# Shaping a minibinder for UTP--glucose-1-phosphate uridylyltransferase

An exposed strand edge offers backbone hydrogen bonds, nearby hydrophobic side chains offer packing, and polar groups need partners if they are buried. How can one small protein satisfy all these demands? The target here is UTP--glucose-1-phosphate uridylyltransferase from Corynebacterium, and the binder has 75 residues.

Target sequence: MLDDDEDYFAVMLPDDVIEPTAAMSEMIRVRQEHGGSVLLAVEVDRAHVSNYGVFDIENTDEDSVKKVVGMVEKPAVEDAPSNLVATGRYLLDRAIFDALRRIEPGKGVEIQLTDAIDLLISEGHPVHVVVHDGIRHDLGNPAGFIPASVEFGLRHPKYGPALFRDFEEILEKYRPHYEEM

Starting binder: GEDEELDELFEEMKEEYDEYVKDFLEEHKEEIENGDEDVYPKIDDFVLRAQLMQQTMKLLNPNYEPEPLIIVFRN

The predicted pose of the binder on its target:
């Protein structure tokens, strides 16, 4: 358990991969300026908001930073308060622990965090989002997942050199198929 | 056969993942605790690599349930 007086923490859920990855410095800067907890948001097509936790927001004097006035987990499209959705990255003030103890147990982590954050907002705790203008990779789509994994593998300090040679061999094998088109 | 090869690859990657997370957090412990701004881009890169490793492990073993990554900061 964290030291209640001094700690805050980042939580990164496994299902969303965000690029570019320069979100941590911005989230920490926003916490330093506004206090409380800071989440990462991306804008999605309205048709897809029902898959996510959706923020209800007010503008700040910074276009990329919004104050969160509510949060709804997986709303019907017609009920969604915005097109800004949670990305599975949270910078959480220690106050979240009191909120987590007061909500219903046994739900999934994303639902528990959404409910706890909504409780903190209702009690006047500051919550803000950084609106990330980068790319969210859909890991259920091989066209996104495979190139990202290749990039990361090639940057791996232990595996990179051997993987580079393996990928060269694979690409040479398939070069005639694609270059003769 | 191929199932045994995939299991072996999964276990190797799982070991490397666990070591990668542990080593990063140990190596950068003081920077994180002191709020050294130079660590924040390193955290972003670390998270991306770790998440891609988690998703690759899930591809190799669909029963694998990756855990959230957690980094603790001081005020």
């Amino acid at each position: 358990m964290l030291d209640d007086d001094e700690d805050y923490f980042a939580v990164m859920l496994p299902d969303d991969v965000i690029e570019p990855t320069a979100a941590m410095s911005e989230m920490i800067r926003v916490r330093q300026e506004h206090g409380g907890s800071v989440l990462l948001a991306v804008e999605v097509d309205r048709a897809h908001v029902s898959n996510y936790g959706v923020f209800d927001i007010e503008n700040t004097d910074e276009d990329s930073v919004k104050k969160v006035v509510g949060m709804v987990e997986k709303p019907a499209v017609e009920d969604a308060p915005s097109n800004l959705v949670a990305t599975g990255r949270y910078l959480l003030d220690r106050a979240i622990f009191d909120a987590l103890r007061r909500i219903e147990p046994g739900k999934g982590v994303e639902i528990q965090l959404t409910d706890a954050i909504d409780l903190l907002i209702s009690e006047g705790h500051p919550v803000h989002v950084v609106v990330h203008d980068g790319i969210r990779h859909d890991l259920g789509n091989p066209a996104g997942f495979i190139p990202a994994s290749v990039e990361f593998g090639l940057r791996h300090p232990k595996y990179g050199p051997a993987l580079f040679r393996d990928f060269e061999e694979i690409l040479e094998k398939y070069r005639p198929h694609y270059e003769e088109m | 056969g191929e199932d045994e090869e995939l299991d072996e690859l999964f276990e190797e990657m799982k070991e490397e993942y666990d070591e990668y997370v542990k080593d990063f957090l140990e190596e950068h412990k003081e920077e994180i605790e002191n709020g050294d701004e130079d660590v924040y881009p390193k955290i972003d890169d670390f998270v991306l690599r770790a998440q891609l490793m988690q998703q690759t492990m899930k591809l190799l073993n669909p029963n694998y349930e990756p855990e959230p990554l957690i980094i603790v900061f001081r005020n």

All structures and binding effects here are computed, not measured. Mutations are always in the binder, and each round is compared with the baseline, the best design so far.

## Round 1: What do I71T, F73R and R74Y do?

Prediction: Binding is severely impaired, and no reliable pose emerges. In the baseline, these strand positions pair with target Y8 and A10 and form a salt bridge to target E6. F73 packs among target Y8, F9, M24, I28 and L91, a hydrophobic patch likely to disfavor arginine.

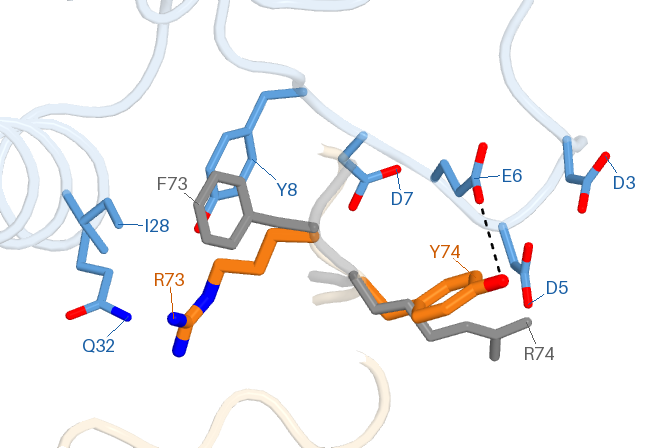
F73R and R74Y near target E6, Y8 and I28, with old side chains gray, new ones orange and target residues blue. Throughout, dashed lines are the polar contacts of just the one model drawn; the text follows the consensus of the predictions, so the two can differ.

## Round 2: How do D44K, L48Y and I70V fare?

Prediction: They sharply impair binding, leaving the placement uncertain. D44, on the binder's second helix, hydrogen-bonds to the backbone of target A23 and M24 and pairs with target R89. Lysine reverses that charge, although the bulkier Y48 or reduced packing of position 70 against target F9 could contribute.

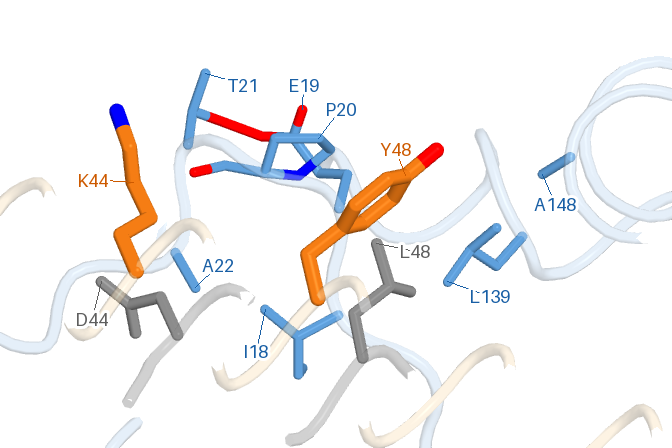
D44K and L48Y near target E19, T21 and A22.

## Round 3: What follows from E12A, D44N and Q51L?

Prediction: Binding is greatly impaired, with no dependable pose. Binder E12 has no stable target contact, so the others are likelier causes. Asparagine removes D44's charge, and leucine cannot reproduce Q51's hydrogen bonds to the backbone of target L13 and D16.

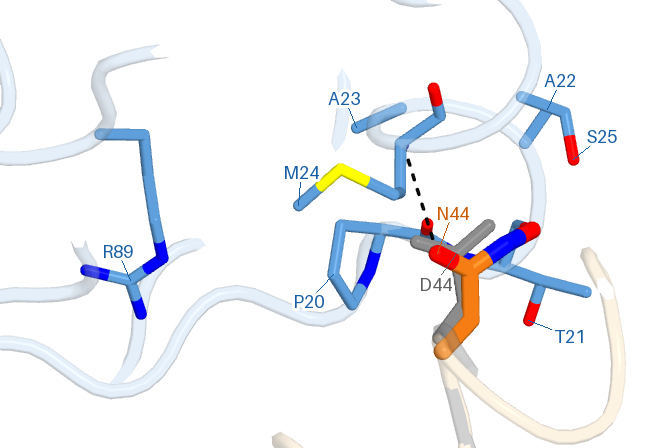
D44N near target A23, M24 and R89.

## Round 4: What do M13L, L48T and E67Q change?

Prediction: They improve binding, and all three enter the baseline. L48 only grazes the target, whereas the smaller T48 packs against target T21 and F152, suggesting a better fit. Binder position 13 stays away from the interface and Q67 merely brushes target P14, but no mutation is tested alone.

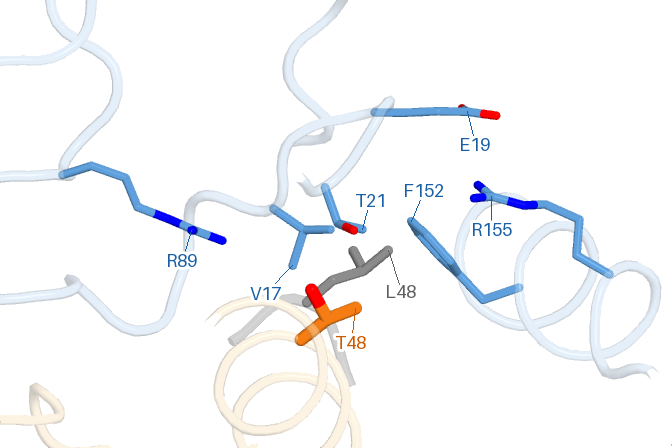
L48T near target T21 and F152.

## Round 5: How does binding respond to Q55E and I71F?

Prediction: It is strongly impaired. Q55, on the second helix, hydrogen-bonds to target D15 and the P14 backbone. Glutamate loses those bonds and probably repels D15. F71 keeps the strand pairing but loses packing on target M12, while binder F73 loses target I28.

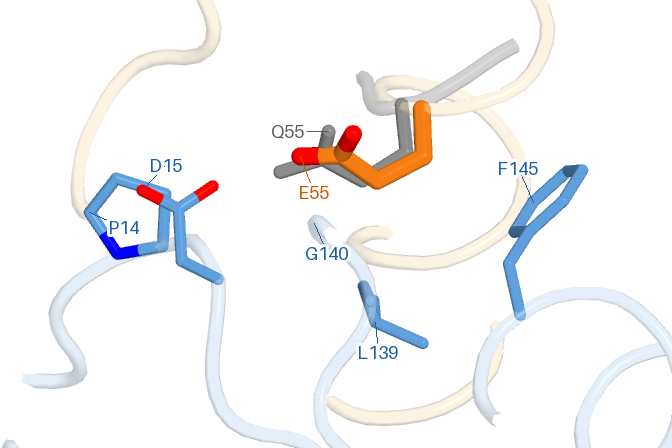
Q55E near target P14 and D15.

## Round 6: What comes of D44L and R74Y?

Prediction: The pair badly impairs binding, and no convincing pose remains. R74 makes only glancing contact in this baseline, so suspicion falls on leucine, which can supply neither D44's hydrogen bonds nor its charge.

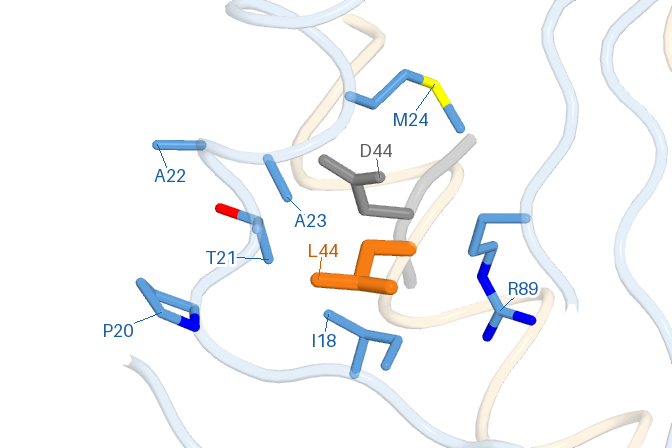
D44L near target A23, M24 and R89.

## Round 7: What do Y40T, I71A and F73L do?

Prediction: Binding is heavily impaired, with the binder's position unresolved. Y40, on the second helix, covers target M24, S25 and I28, while I71 and F73 pack from the strand. Shrinking all three probably leaves this hydrophobic surface poorly filled.

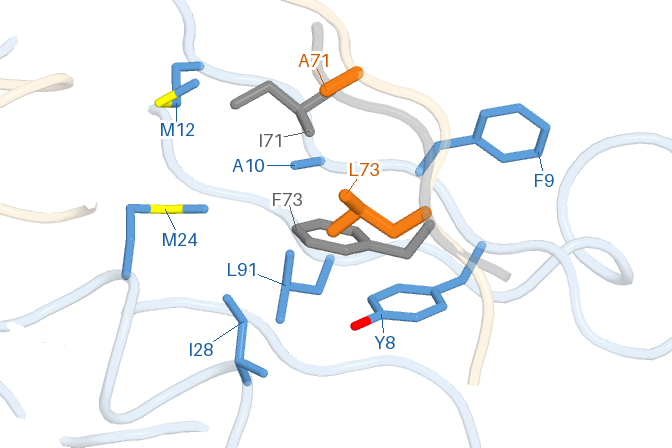
F73L and I71A near target Y8, M12 and M24.

## Round 8: How do Y40W, D44Y and Q55L fare?

Prediction: Together they greatly impair binding. Y44 hydrogen-bonds to the target S25 backbone but gives up aspartate's polar contacts, and L55 loses glutamine's. Binder F73 also parts from target M24, I28 and L91, suggesting that the larger rings disturb neighboring packing.

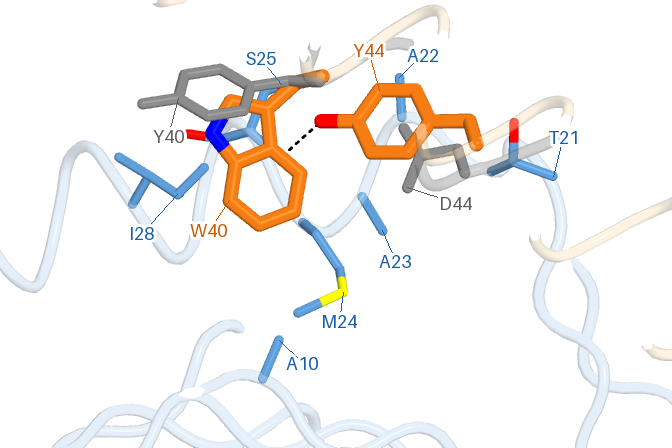
D44Y and Y40W near target M24, S25 and I28.

## Round 9: What follows from Y40H and D44F?

Prediction: Binding is sharply impaired. H40 gains a hydrogen bond to target S25 but leaves M24, and F44 offers packing in place of polar bonds. Binder T48, L69 and F73 also lose contacts, so the disruption appears to spread.

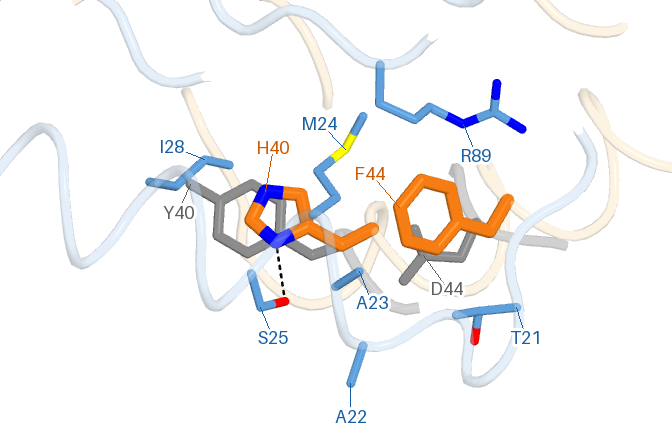
D44F and Y40H near target M24, S25 and R89.

## Round 10: What do D44F, F73L and N75Q change?

Prediction: They impair binding severely. F44 again lacks aspartate's bonds. L73 keeps its contacts with target Y8 but no longer reaches M24, I28 or L91. At the binder's tip, the longer Q75 loses asparagine's hydrogen bonds to target E6 and R31.

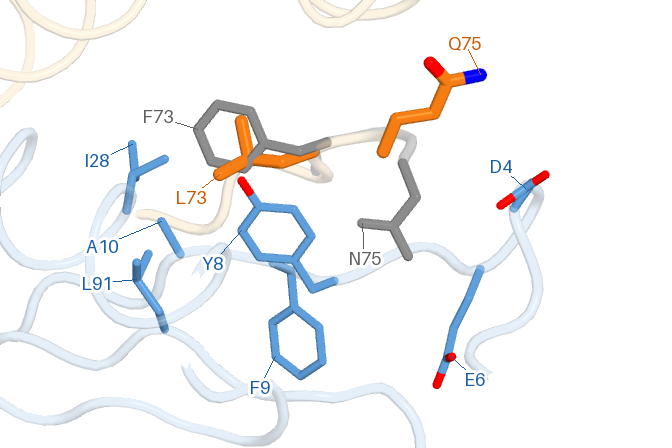
F73L and N75Q near target E6, Y8 and I28.

## Round 11: How does binding respond to Y40P and Q54G?

Prediction: It is strongly impaired. Binder positions 40 and 73 both lose target M24, and position 54 loses a faint contact with target P14. Proline and glycine may also destabilize the second helix.

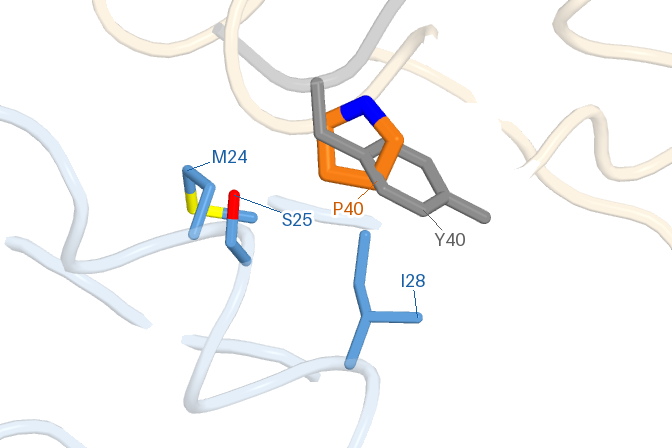
Y40P near target M24, S25 and I28.

## Round 12: What comes of T56M, L69M and F73Y?

Prediction: Binding is greatly impaired, although M56 gains packing on target F145 and M69 preserves leucine's contacts. Y73 loses target M24, and binder N75 loses packing on target E6 and Y8. Tyrosine's hydroxyl may suit the hydrophobic patch poorly, but the contacts do not fully explain so large an effect.

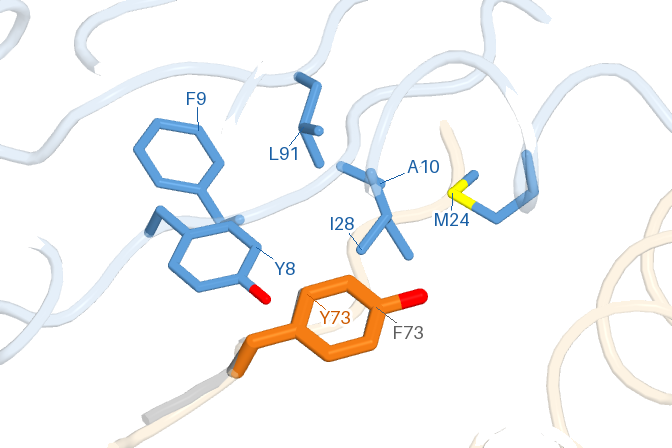
F73Y near target Y8, M24 and L91.

## Round 13: What do Q55H and I71V do?

Prediction: The pair improves binding and joins the baseline. H55 retains glutamine's hydrogen bonds, adds one to the target L139 backbone and packs against target D15. V71 keeps its strand pairing but loses packing on target M12, and binder D44 loses its salt bridge. Histidine's polar ring plausibly supplies the gain, though it is not tested separately.

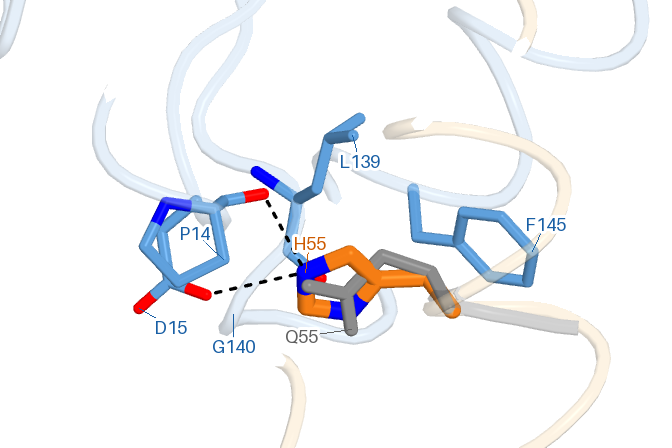
Q55H near target P14, D15 and L139.

## Round 14: How do D44Q and L52S fare?

Prediction: They badly impair binding. Q44 loses the backbone hydrogen bonds to target A23 and M24. On the same helix, L52 packs against target L139, F145 and F152, but the small, polar serine reaches only F152.

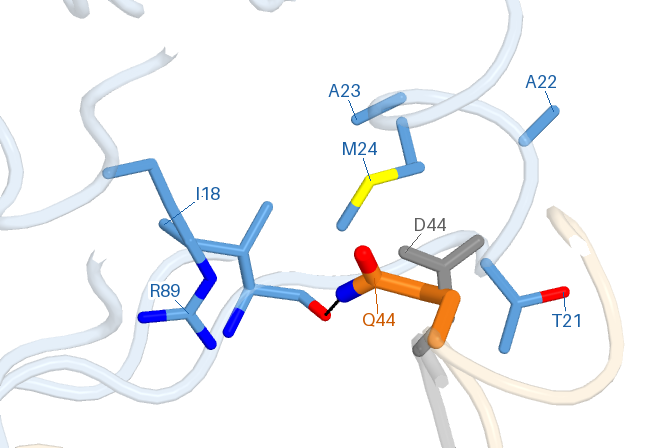
D44Q near target T21, A23 and M24.

## Round 15: What follows from D44Q and V47F?

Prediction: Binding is again heavily impaired. F47 extends valine's packing from target M12 to M24, but Q44 touches only target T21. The added packing apparently cannot offset the lost hydrogen bonds, or the ring brings its own strain.

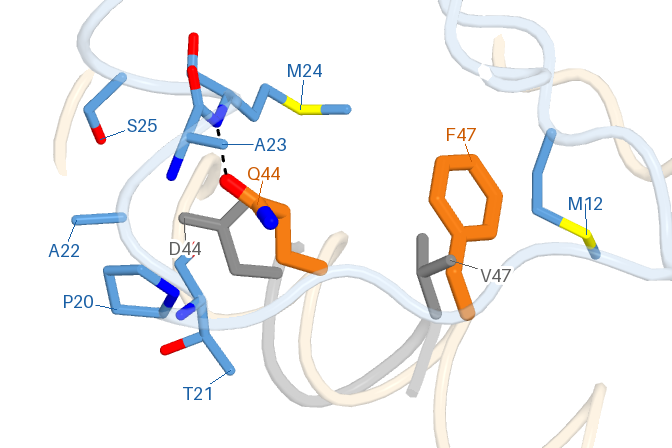
D44Q and V47F near target M12, T21 and M24.

## Round 16: What do D45E and V72R change?

Prediction: Binding is essentially unchanged, so the baseline stays. R72, on the strand, forms a salt bridge with target D7 and packs on F9, while E45 loses a marginal contact with target T21. The cost of removing water from the charges may cancel their attraction.

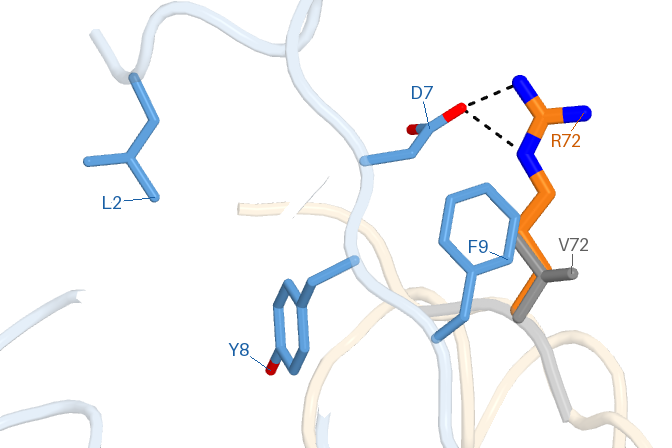
V72R near target D7 and F9.

## Round 17: What comes of T48L, Q51W and P68G?

Prediction: They severely impair binding, and no trustworthy pose is found. Leucine undoes the earlier change at 48. Tryptophan may crowd the spot where Q51 hydrogen-bonds to the target L13 backbone, and glycine removes the loop proline that packs on target L13 and P14.

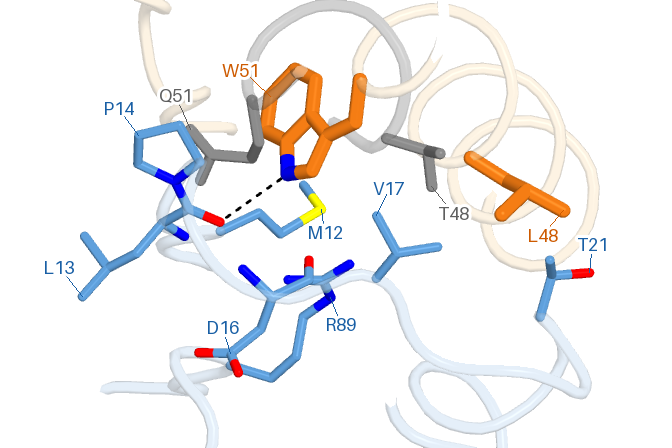
Q51W and T48L near target L13, V17 and T21.

## What this target wants

The best design carries M13L, L48T, Q55H, E67Q and I71V. It has a confidently modelled interface and is predicted to bind far better than the start.

Final binder: GEDEELDELFEELKEEYDEYVKDFLEEHKEEIENGDEDVYPKIDDFVTRAQLMQHTMKLLNPNYEPQPLIVVFRN

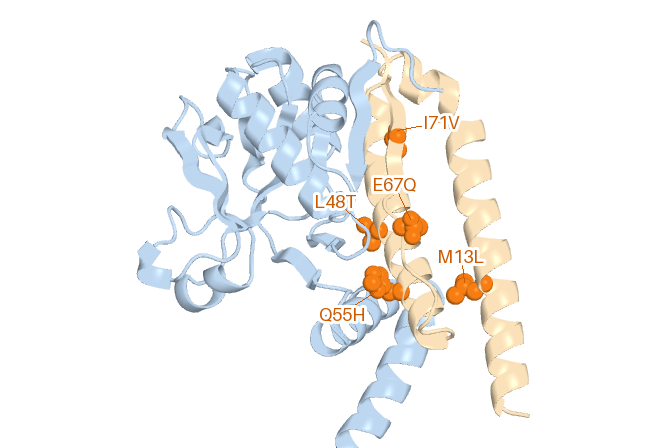
The final complex, with the target pale blue, the binder pale orange and mutated side chains as orange spheres.

Because mutations come in groups, preferences at single positions are inferences. The predictions favor a binder strand whose L69, V71 and F73 pair with the backbone of target M12, A10 and Y8, followed by N75 bonding to target E6 and R31. They favor phenylalanine at 73 and tyrosine at 40 around target M24 and I28, with V47 on target M12, L52 against target L139, F145 and F152, and P68 beside target P14.

On the helix, the favored polar side chains are aspartate at 44, compact threonine at 48, glutamine at 51 and histidine at 55. Every design replacing D44 is predicted to bind far worse. Its backbone hydrogen bonds probably matter more than its salt bridge, which the best design lacks.

The predictions argue against negative charge near target D15, smaller or more polar residues at 73, proline or glycine within the helix, and trading hydrogen bonds for bulk.